# Substitutions in a nanobody against a nuclear transport factor 2 family protein

The target was a nuclear transport factor 2 family protein: MIKENDVVKWMEEFRNAWVNKDKDRVLSLFSETKNYYERPFKSATTKEEIQSYWNDIDNLTDITLDYEIYAIENDVACIHWVNKYTYQEKRYHLDGVFMIKFDEFKNCIEFRQWWFME

The starting nanobody, numbered sequentially along its chain, was: EVQLVESGGGLVQAGDSLRLSCTASGRTSSIATYAWFRQAPGKEREFVSVILPARGRRDYADSVRGRFSISADSAKNTVYLQMNSLKPEDTAVYYCAVSNDGNWYYVEDEDRYGHWGQGTQVTVSS

Backbone model:
Amino acid sequence: MIKENDVVKWMEEFRNAWVNKDKDRVLSLFSETKNYYERPFKSATTKEEIQSYWNDIDNLTDITLDYEIYAIENDVACIHWVNKYTYQEKRYHLDGVFMIKFDEFKNCIEFRQWWFME
Amino acid sequence: EVQLVESGGGLVQAGDSLRLSCTASGRTSSIATYAWFRQAPGKEREFVSVILPARGRRDYADSVRGRFSISADSAKNTVYLQMNSLKPEDTAVYYCAVSNDGNWYYVEDEDRYGHWGQGTQVTVSS
């Protein structure tokens, strides 16, 4: 059964990878992922598809990700997050939710996200 | 109002590459999303590719993933479509489209896009 510390560990790895634009570390977090939802109605089932969504993050700077865990139920975590970054001298602000399903080895097997750009 | 001009179409052989450009003019500061669609003779217009430059996100129709690459030069209000390993089934009129919506939903839906170019013909011979 997934516990809060397991989710925090995964989210800290994700946050650090994102903030440092470390695509390889992001992709390793999804190495066991069977369903990756880039957005509602759009899922990827292969590592190549998931990688394609992360290939071009180098244009963003001053990236921050703050999050809080709202719930953990039956190995599914619901996480609210706020992502901020600079692109072409303008500051952007995104508010979103992850729903992450974990397996018994604490790998992400399903990843869903919803977010809105202010 | 925004005007879009596509260029770079032409006649090529299967396996060739071609690069399309689309330049926006007018009220371009509100453009958040650029997309390419295409329409083959006798078929409905279909989604090809999309880019949200301010988020660093790109996506592609499954039929072109791995062969086509979208990019944008926001300073020039220009979007590009690099088309590699072209096949006869890529023959179509290619349309550039833009939206002022910066969100990552329904990006494949034609109704999302408020401004369209007149299209550029790409013909791939076998």

Every structure and binding effect here came from a prediction model, so each is presumably a reasonable guess, and none was measured.

## Step 1: G56I

With G56I, in CDR2, predicted binding was essentially unchanged. The glycine had only grazed target Y53 and D56, whereas isoleucine rested against target D56, L60 and Y87. Meanwhile, binder P53 and A54 lost touch with Y87, and binder R55 with target W18, so gains and losses may have cancelled. The starting design remained the template, the best design so far.

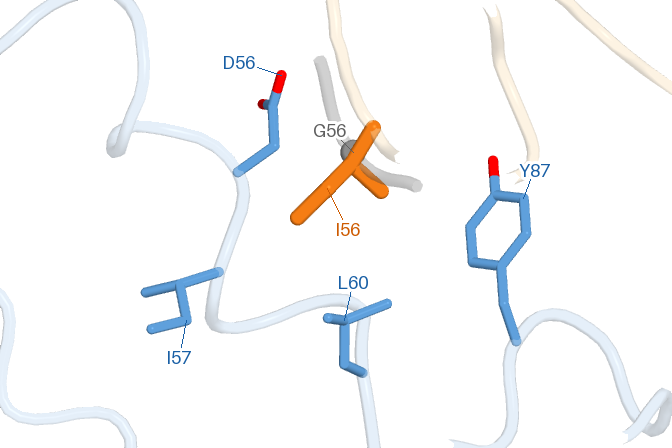
G56I near target D56, I57, L60 and Y87, with the old side chain in gray, the new one in orange and target residues in blue. Throughout, dashed lines are the polar contacts of just the one model drawn; a bond that most other predictions lack is treated as absent in the text.

## Step 2: E108P

E108P, in CDR3, was expected to be a far weaker binder. The glutamate had formed a salt bridge with target R39, and the variant could not be placed reliably on the target. Proline removes the charge and constrains the backbone, and either might have mattered. We stayed with the template.

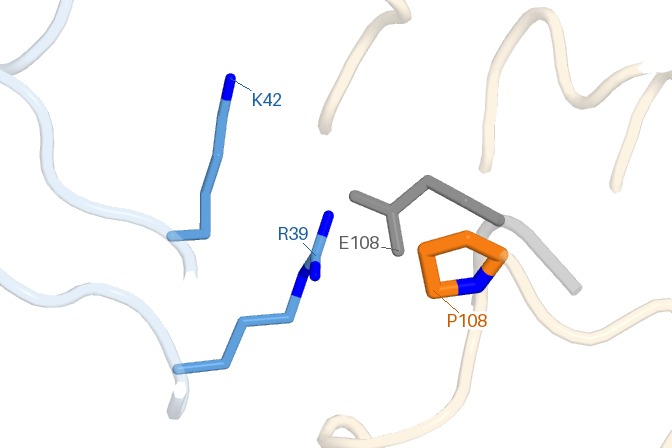
E108P beside target R39 and K42.

## Step 3: D59N

Back in CDR2, D59N was predicted to bind much more weakly. The aspartate had paired with target R39 while both hydrogen bonding to and leaning against target Y53. The variant had no trustworthy binding mode and was dropped. Asparagine is nearly the same size but neutral, which suggested that the negative charge mattered.

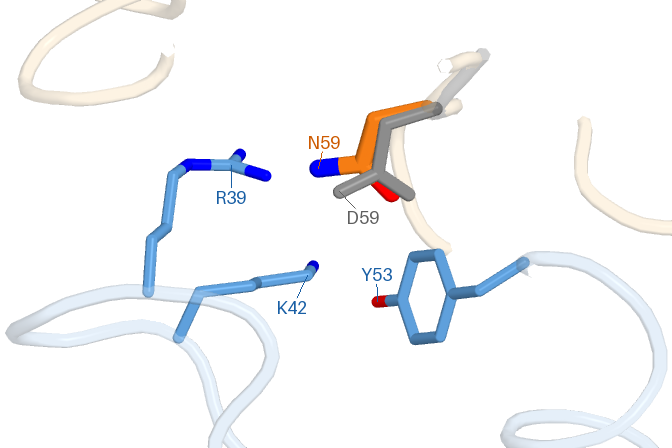
The D59N variant laid onto the earlier design's pose, with target R39, K42 and Y53.

## Step 4: N103S

N103S, in CDR3, was expected to be a stronger binder and became the template. Serine kept the asparagine's contact with target F116 but gave up its hydrogen bond to the backbone of target M117.

Elsewhere, binder L52 met target W115, binder R57 settled against target Y53, and binder D59 added a salt bridge to target K42. D59 also let go of Y53, and binder R55 stopped packing against target Y85. The local contacts did not explain the gain; perhaps the smaller side chain let the loops settle differently.

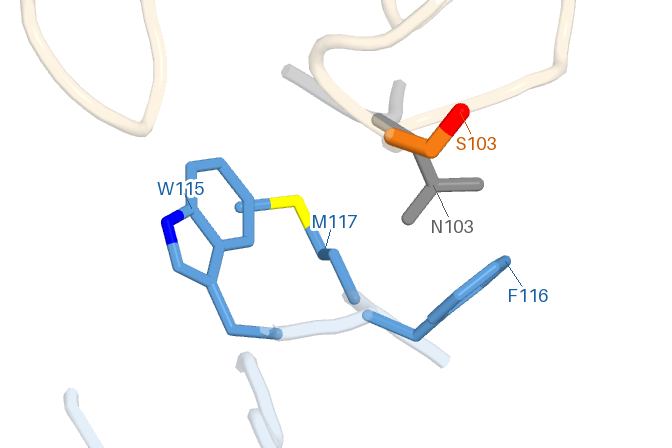
N103S with target W115, F116 and M117.

## Step 5: L52F

Predicted binding was far weaker with L52F, and the template stood. This CDR2 leucine had just come into contact with target W115, and with phenylalanine the complex became uncertain. Both side chains are hydrophobic, so the larger, rigid ring may simply have lacked room.

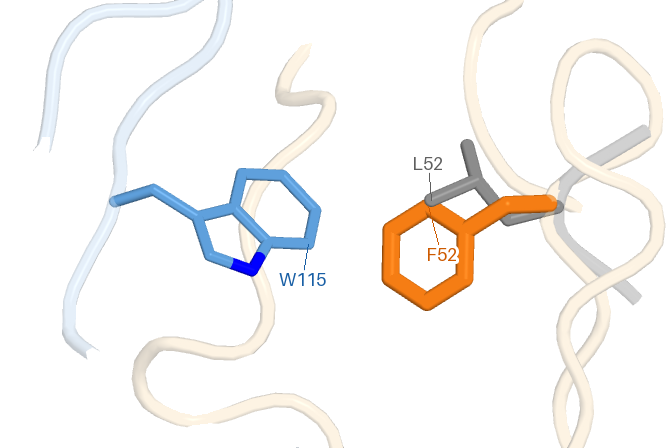
L52F next to target W115.

## Step 6: G56I

On the template carrying S103, G56I was predicted to bind more weakly and was set aside. Glycine had only brushed target D56, and the isoleucine variant had no dependable placement. Recall that this substitution was neutral in step 1. Its effect apparently depended on the rest of the binder.

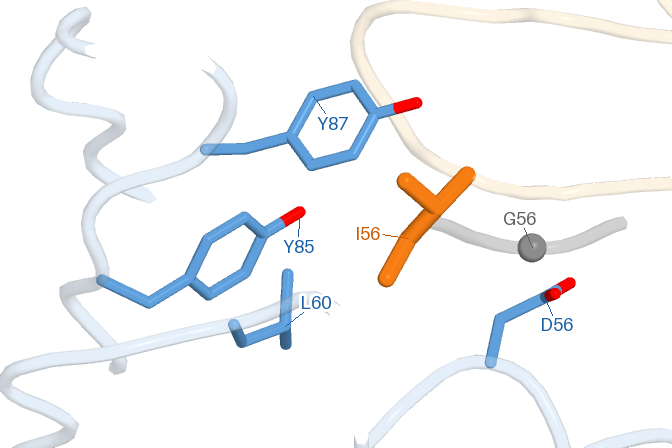
G56I among target D56, L60, Y85 and Y87.

## Step 7: E108D

E108D was expected to be a much weaker binder, so glutamate stayed. Aspartate kept the charge that had paired with target R39, yet no convincing complex emerged. It is one methylene shorter, and on this template that reach may have been needed.

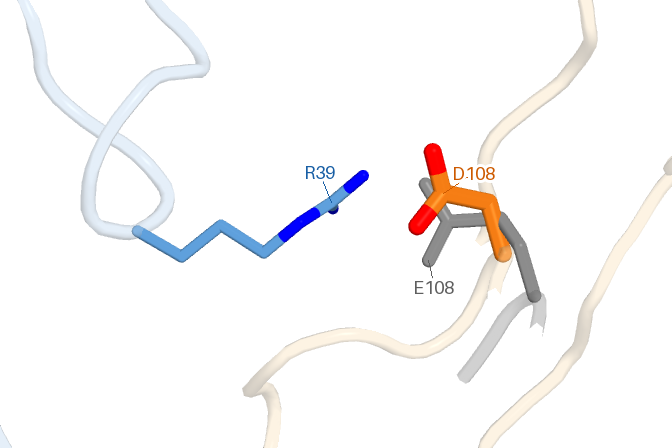
E108D facing target R39.

## Step 8: D59S

The D59S variant was predicted to bind far more weakly and was discarded. Here the aspartate had formed salt bridges with target R39 and K42, and without it the binder's position was unresolved. Serine, like asparagine, can hydrogen bond but cannot balance those positive charges, which again pointed to a need for an acid.

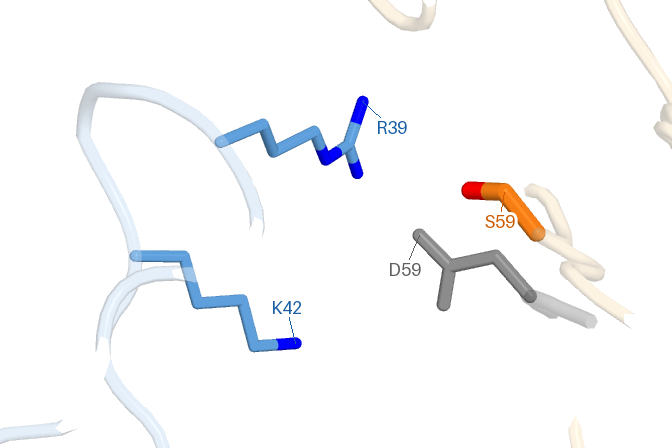
D59S with target R39 and K42.

## Step 9: R55G

R55G, in CDR2, was predicted to bind much more tightly and became the template. Arginine had hydrogen bonded to target N83 and lain against target L94 and W115. With glycine the binder shifted, and the backbone at position 55 hydrogen bonded to target Y85 and Y92.

Binder R57 now reached W115, and binder D59 recovered its hydrogen bond and packing with target Y53. Binder L52 left W115, while binder A54 lost its backbone bond to Y85 and its contact with target Y87. Notice that a side chain with many contacts proved dispensable. Removing its bulk plausibly let the loop sit better against the target's tyrosines.

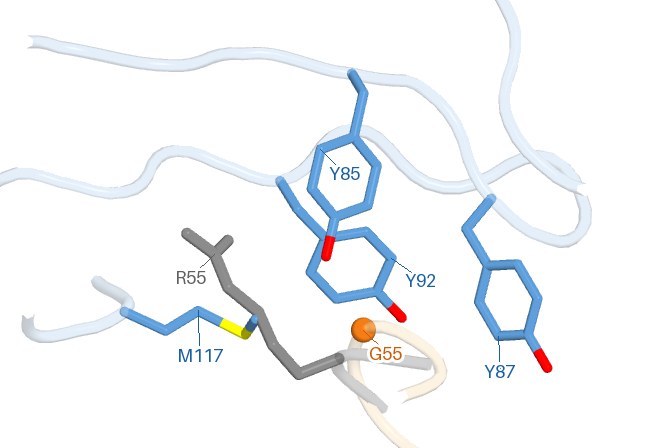
R55G with target Y85, Y87, Y92 and M117, the old binder laid onto the new pose.

## Step 10: G55A/D59S/Y105A

Together, G55A/D59S/Y105A gave what was expected to be a far weaker binder, and none was kept. Binder G55 had bonded to target Y85 and Y92, and binder D59 had engaged target R39 and Y53. In CDR3, Y105 had lain against target R39 and P40 and hydrogen bonded to the backbone of target W115. The variant could not be positioned with confidence. D59S had already been costly alone, so we could not judge either alanine.

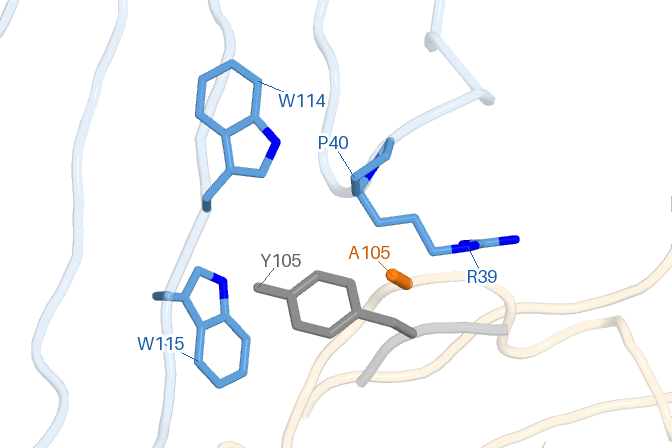
Y105A with target R39, P40, W114 and W115.

## Step 11: G55E

G55E was predicted to bind much more weakly, and glycine stayed. Where its backbone had bonded to target Y85 and Y92, there was now no reliable interface to inspect. Glycine had outdone both arginine and glutamate, long residues of opposite charge, so space or backbone freedom probably mattered more than charge.

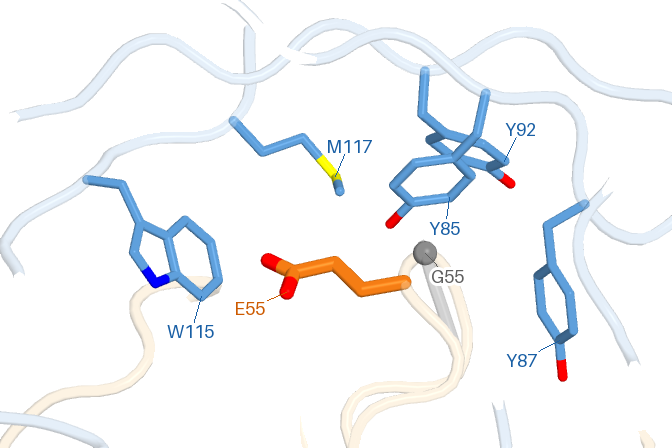
G55E among target Y85, Y87, Y92, W115 and M117.

## Step 12: W104S

For W104S, in CDR3, the prediction was far weaker binding, leaving the template in place. Tryptophan had hydrogen bonded to target E38 and nestled against target E38, R39 and W115. The serine variant found no clear seat, presumably because so small a side chain offered neither the ring's surface nor the reach for that bond.

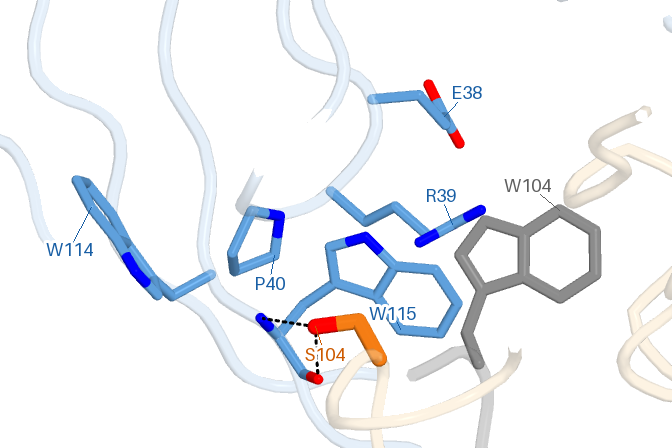
W104S with target E38, R39, P40, W114 and W115.

## Step 13: Y105D

Y105D was expected to be a much weaker binder and was not retained. The tyrosine had covered target R39 and P40 and bonded to the backbone of target W115; with aspartate, the arrangement was uncertain. Despite the nearby arginine, a charged group was probably a poor partner for the nonpolar ring of P40.

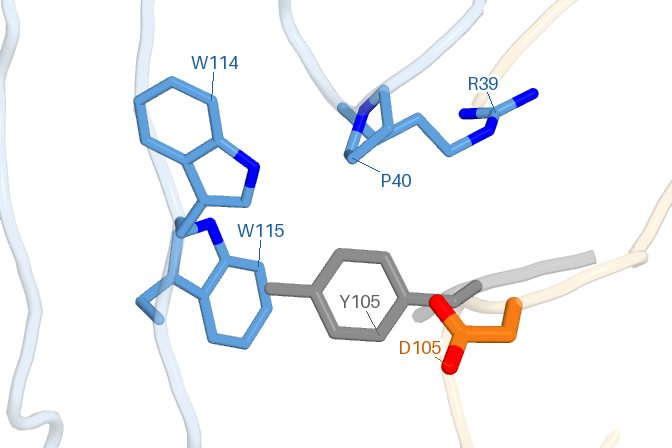
Y105D with target R39, P40, W114 and W115.

## Step 14: G56E

G56E was predicted to bind far more weakly, and the template held. Glycine had made only glancing contact with target D56 and Y87. Glutamate gained hydrogen bonds and packing with target N59 and Y87, but brought its negative charge close to target D56. Binder framework residue R65 also lost its contact with target E49 and its hydrogen bond to target S52. Repulsion and those losses likely outweighed the new bonds.

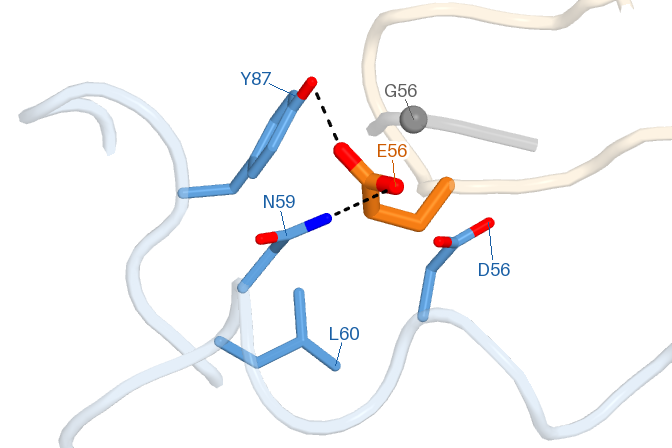
G56E with target D56, N59, L60 and Y87.

## Step 15: G56I/Y105V/E108D

The combination G56I/Y105V/E108D was expected to be a stronger binder, and all three substitutions entered the template. Isoleucine pressed against target D56 and Y87, which glycine had only skimmed. Valine kept the contact with target P40 but lost those with target R39 and the W115 backbone. Aspartate scarcely reached R39, giving up the salt bridge, while binder Y106 gained contact with target F41.

Remember that G56I and E108D had each lowered predicted binding on an earlier template. The shifted pose or the accompanying substitutions may have changed their effects, but none could be credited individually.

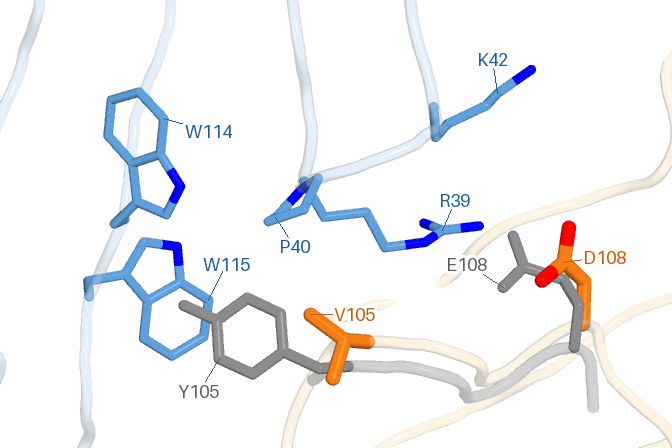
Y105V/E108D with target R39, P40, K42, W114 and W115.

## Step 16: W104F

With W104F, the nanobody was predicted to bind much more weakly, so tryptophan stayed. Phenylalanine still lay against target E38, R39 and W115, and binder L52, A54 and I56 even gained contacts with target W115, Y92 and L60, respectively. What disappeared was the hydrogen bond to E38. Together with W104S, this suggested that the site needed the indole's NH donor, and perhaps its full size.

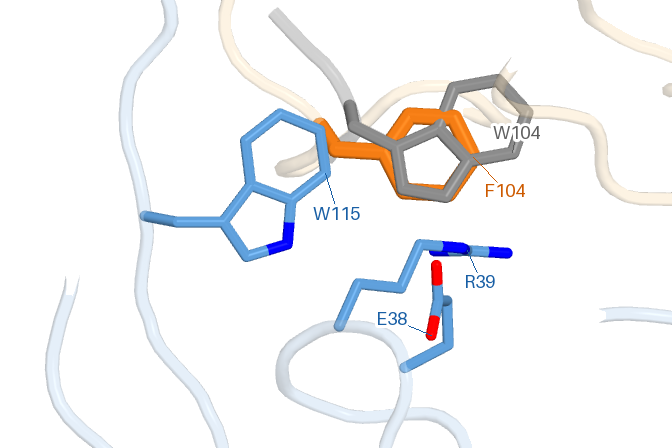
W104F with target E38, R39 and W115.

## Step 17: D59R

D59R was expected to be a far weaker binder and was rejected. Aspartate had held target R39 and Y53, and the arginine variant had no credible docking position. A bulky positive residue facing R39 would presumably be repelled, consistent with the need for an acid that asparagine and serine had suggested.

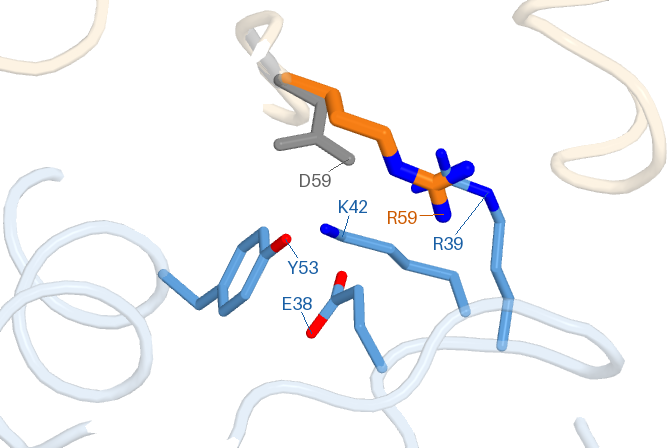
The D59R variant laid onto the earlier design's pose, with target E38, R39, K42 and Y53.

## Step 18: I56L

I56L left predicted binding about the same, and the template kept isoleucine. Leucine preserved the contacts with target D56 and Y87 and also touched target N59. In this setting, either branched hydrophobic shape seemed to fit.

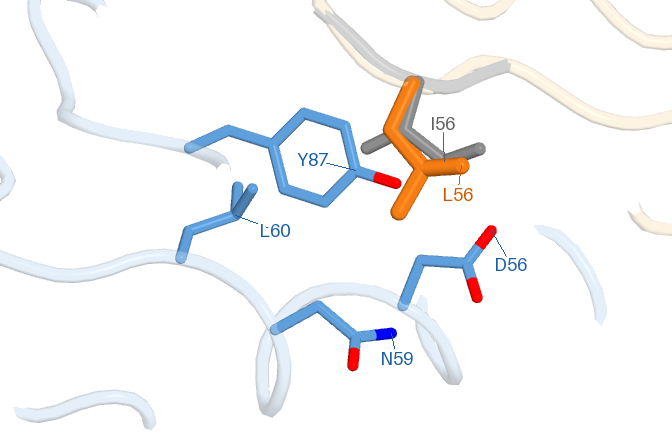
I56L with target D56, N59, L60 and Y87.

## What the predictions favored for this target

The best design came from step 15 and carried R55G/G56I/N103S/Y105V/E108D. Its interface was modelled with confidence, and it was predicted to bind far more tightly than the starting nanobody.

Its sequence was: EVQLVESGGGLVQAGDSLRLSCTASGRTSSIATYAWFRQAPGKEREFVSVILPAGIRRDYADSVRGRFSISADSAKNTVYLQMNSLKPEDTAVYYCAVSNDGSWVYVDDEDRYGHWGQGTQVTVSS

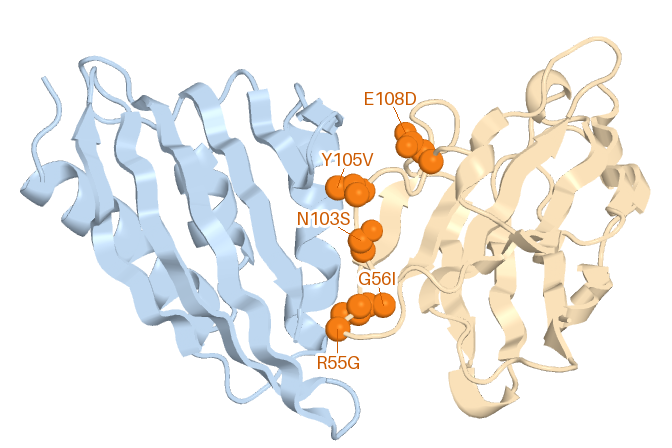
The whole final complex, with the target in pale blue, the binder in pale orange and the side chains that differ from the start as orange spheres.

Above all, the predictions favored two anchors near target R39. One was aspartate at binder position 59, pairing with R39 and hydrogen bonding to target Y53. The other was tryptophan at binder position 104, bonding to target E38 while resting against R39 and target W115.

In CDR2, they favored glycine at 55, its backbone bonded to target Y85. Isoleucine or leucine at 56 suited target Y87 in the final setting. In CDR3, serine was preferred to asparagine at 103, and binder V105, Y106 and V107 offered nonpolar surface to target P40, F41 and R39, respectively. Binder R57 engaged target Y85 and W115, while binder R58 and R65 paired with target D56 and E49, though these arginines were never varied.

The predictions argued against removing or reversing the binder's charge at 59, replacing W104 even with phenylalanine, enlarging L52 to phenylalanine, long side chains at 55, acids at 56 or 105, and proline at 108. Shortening E108 to aspartate was tolerated only in the later combination, so that choice, like isoleucine at 56, had to be judged in its own template.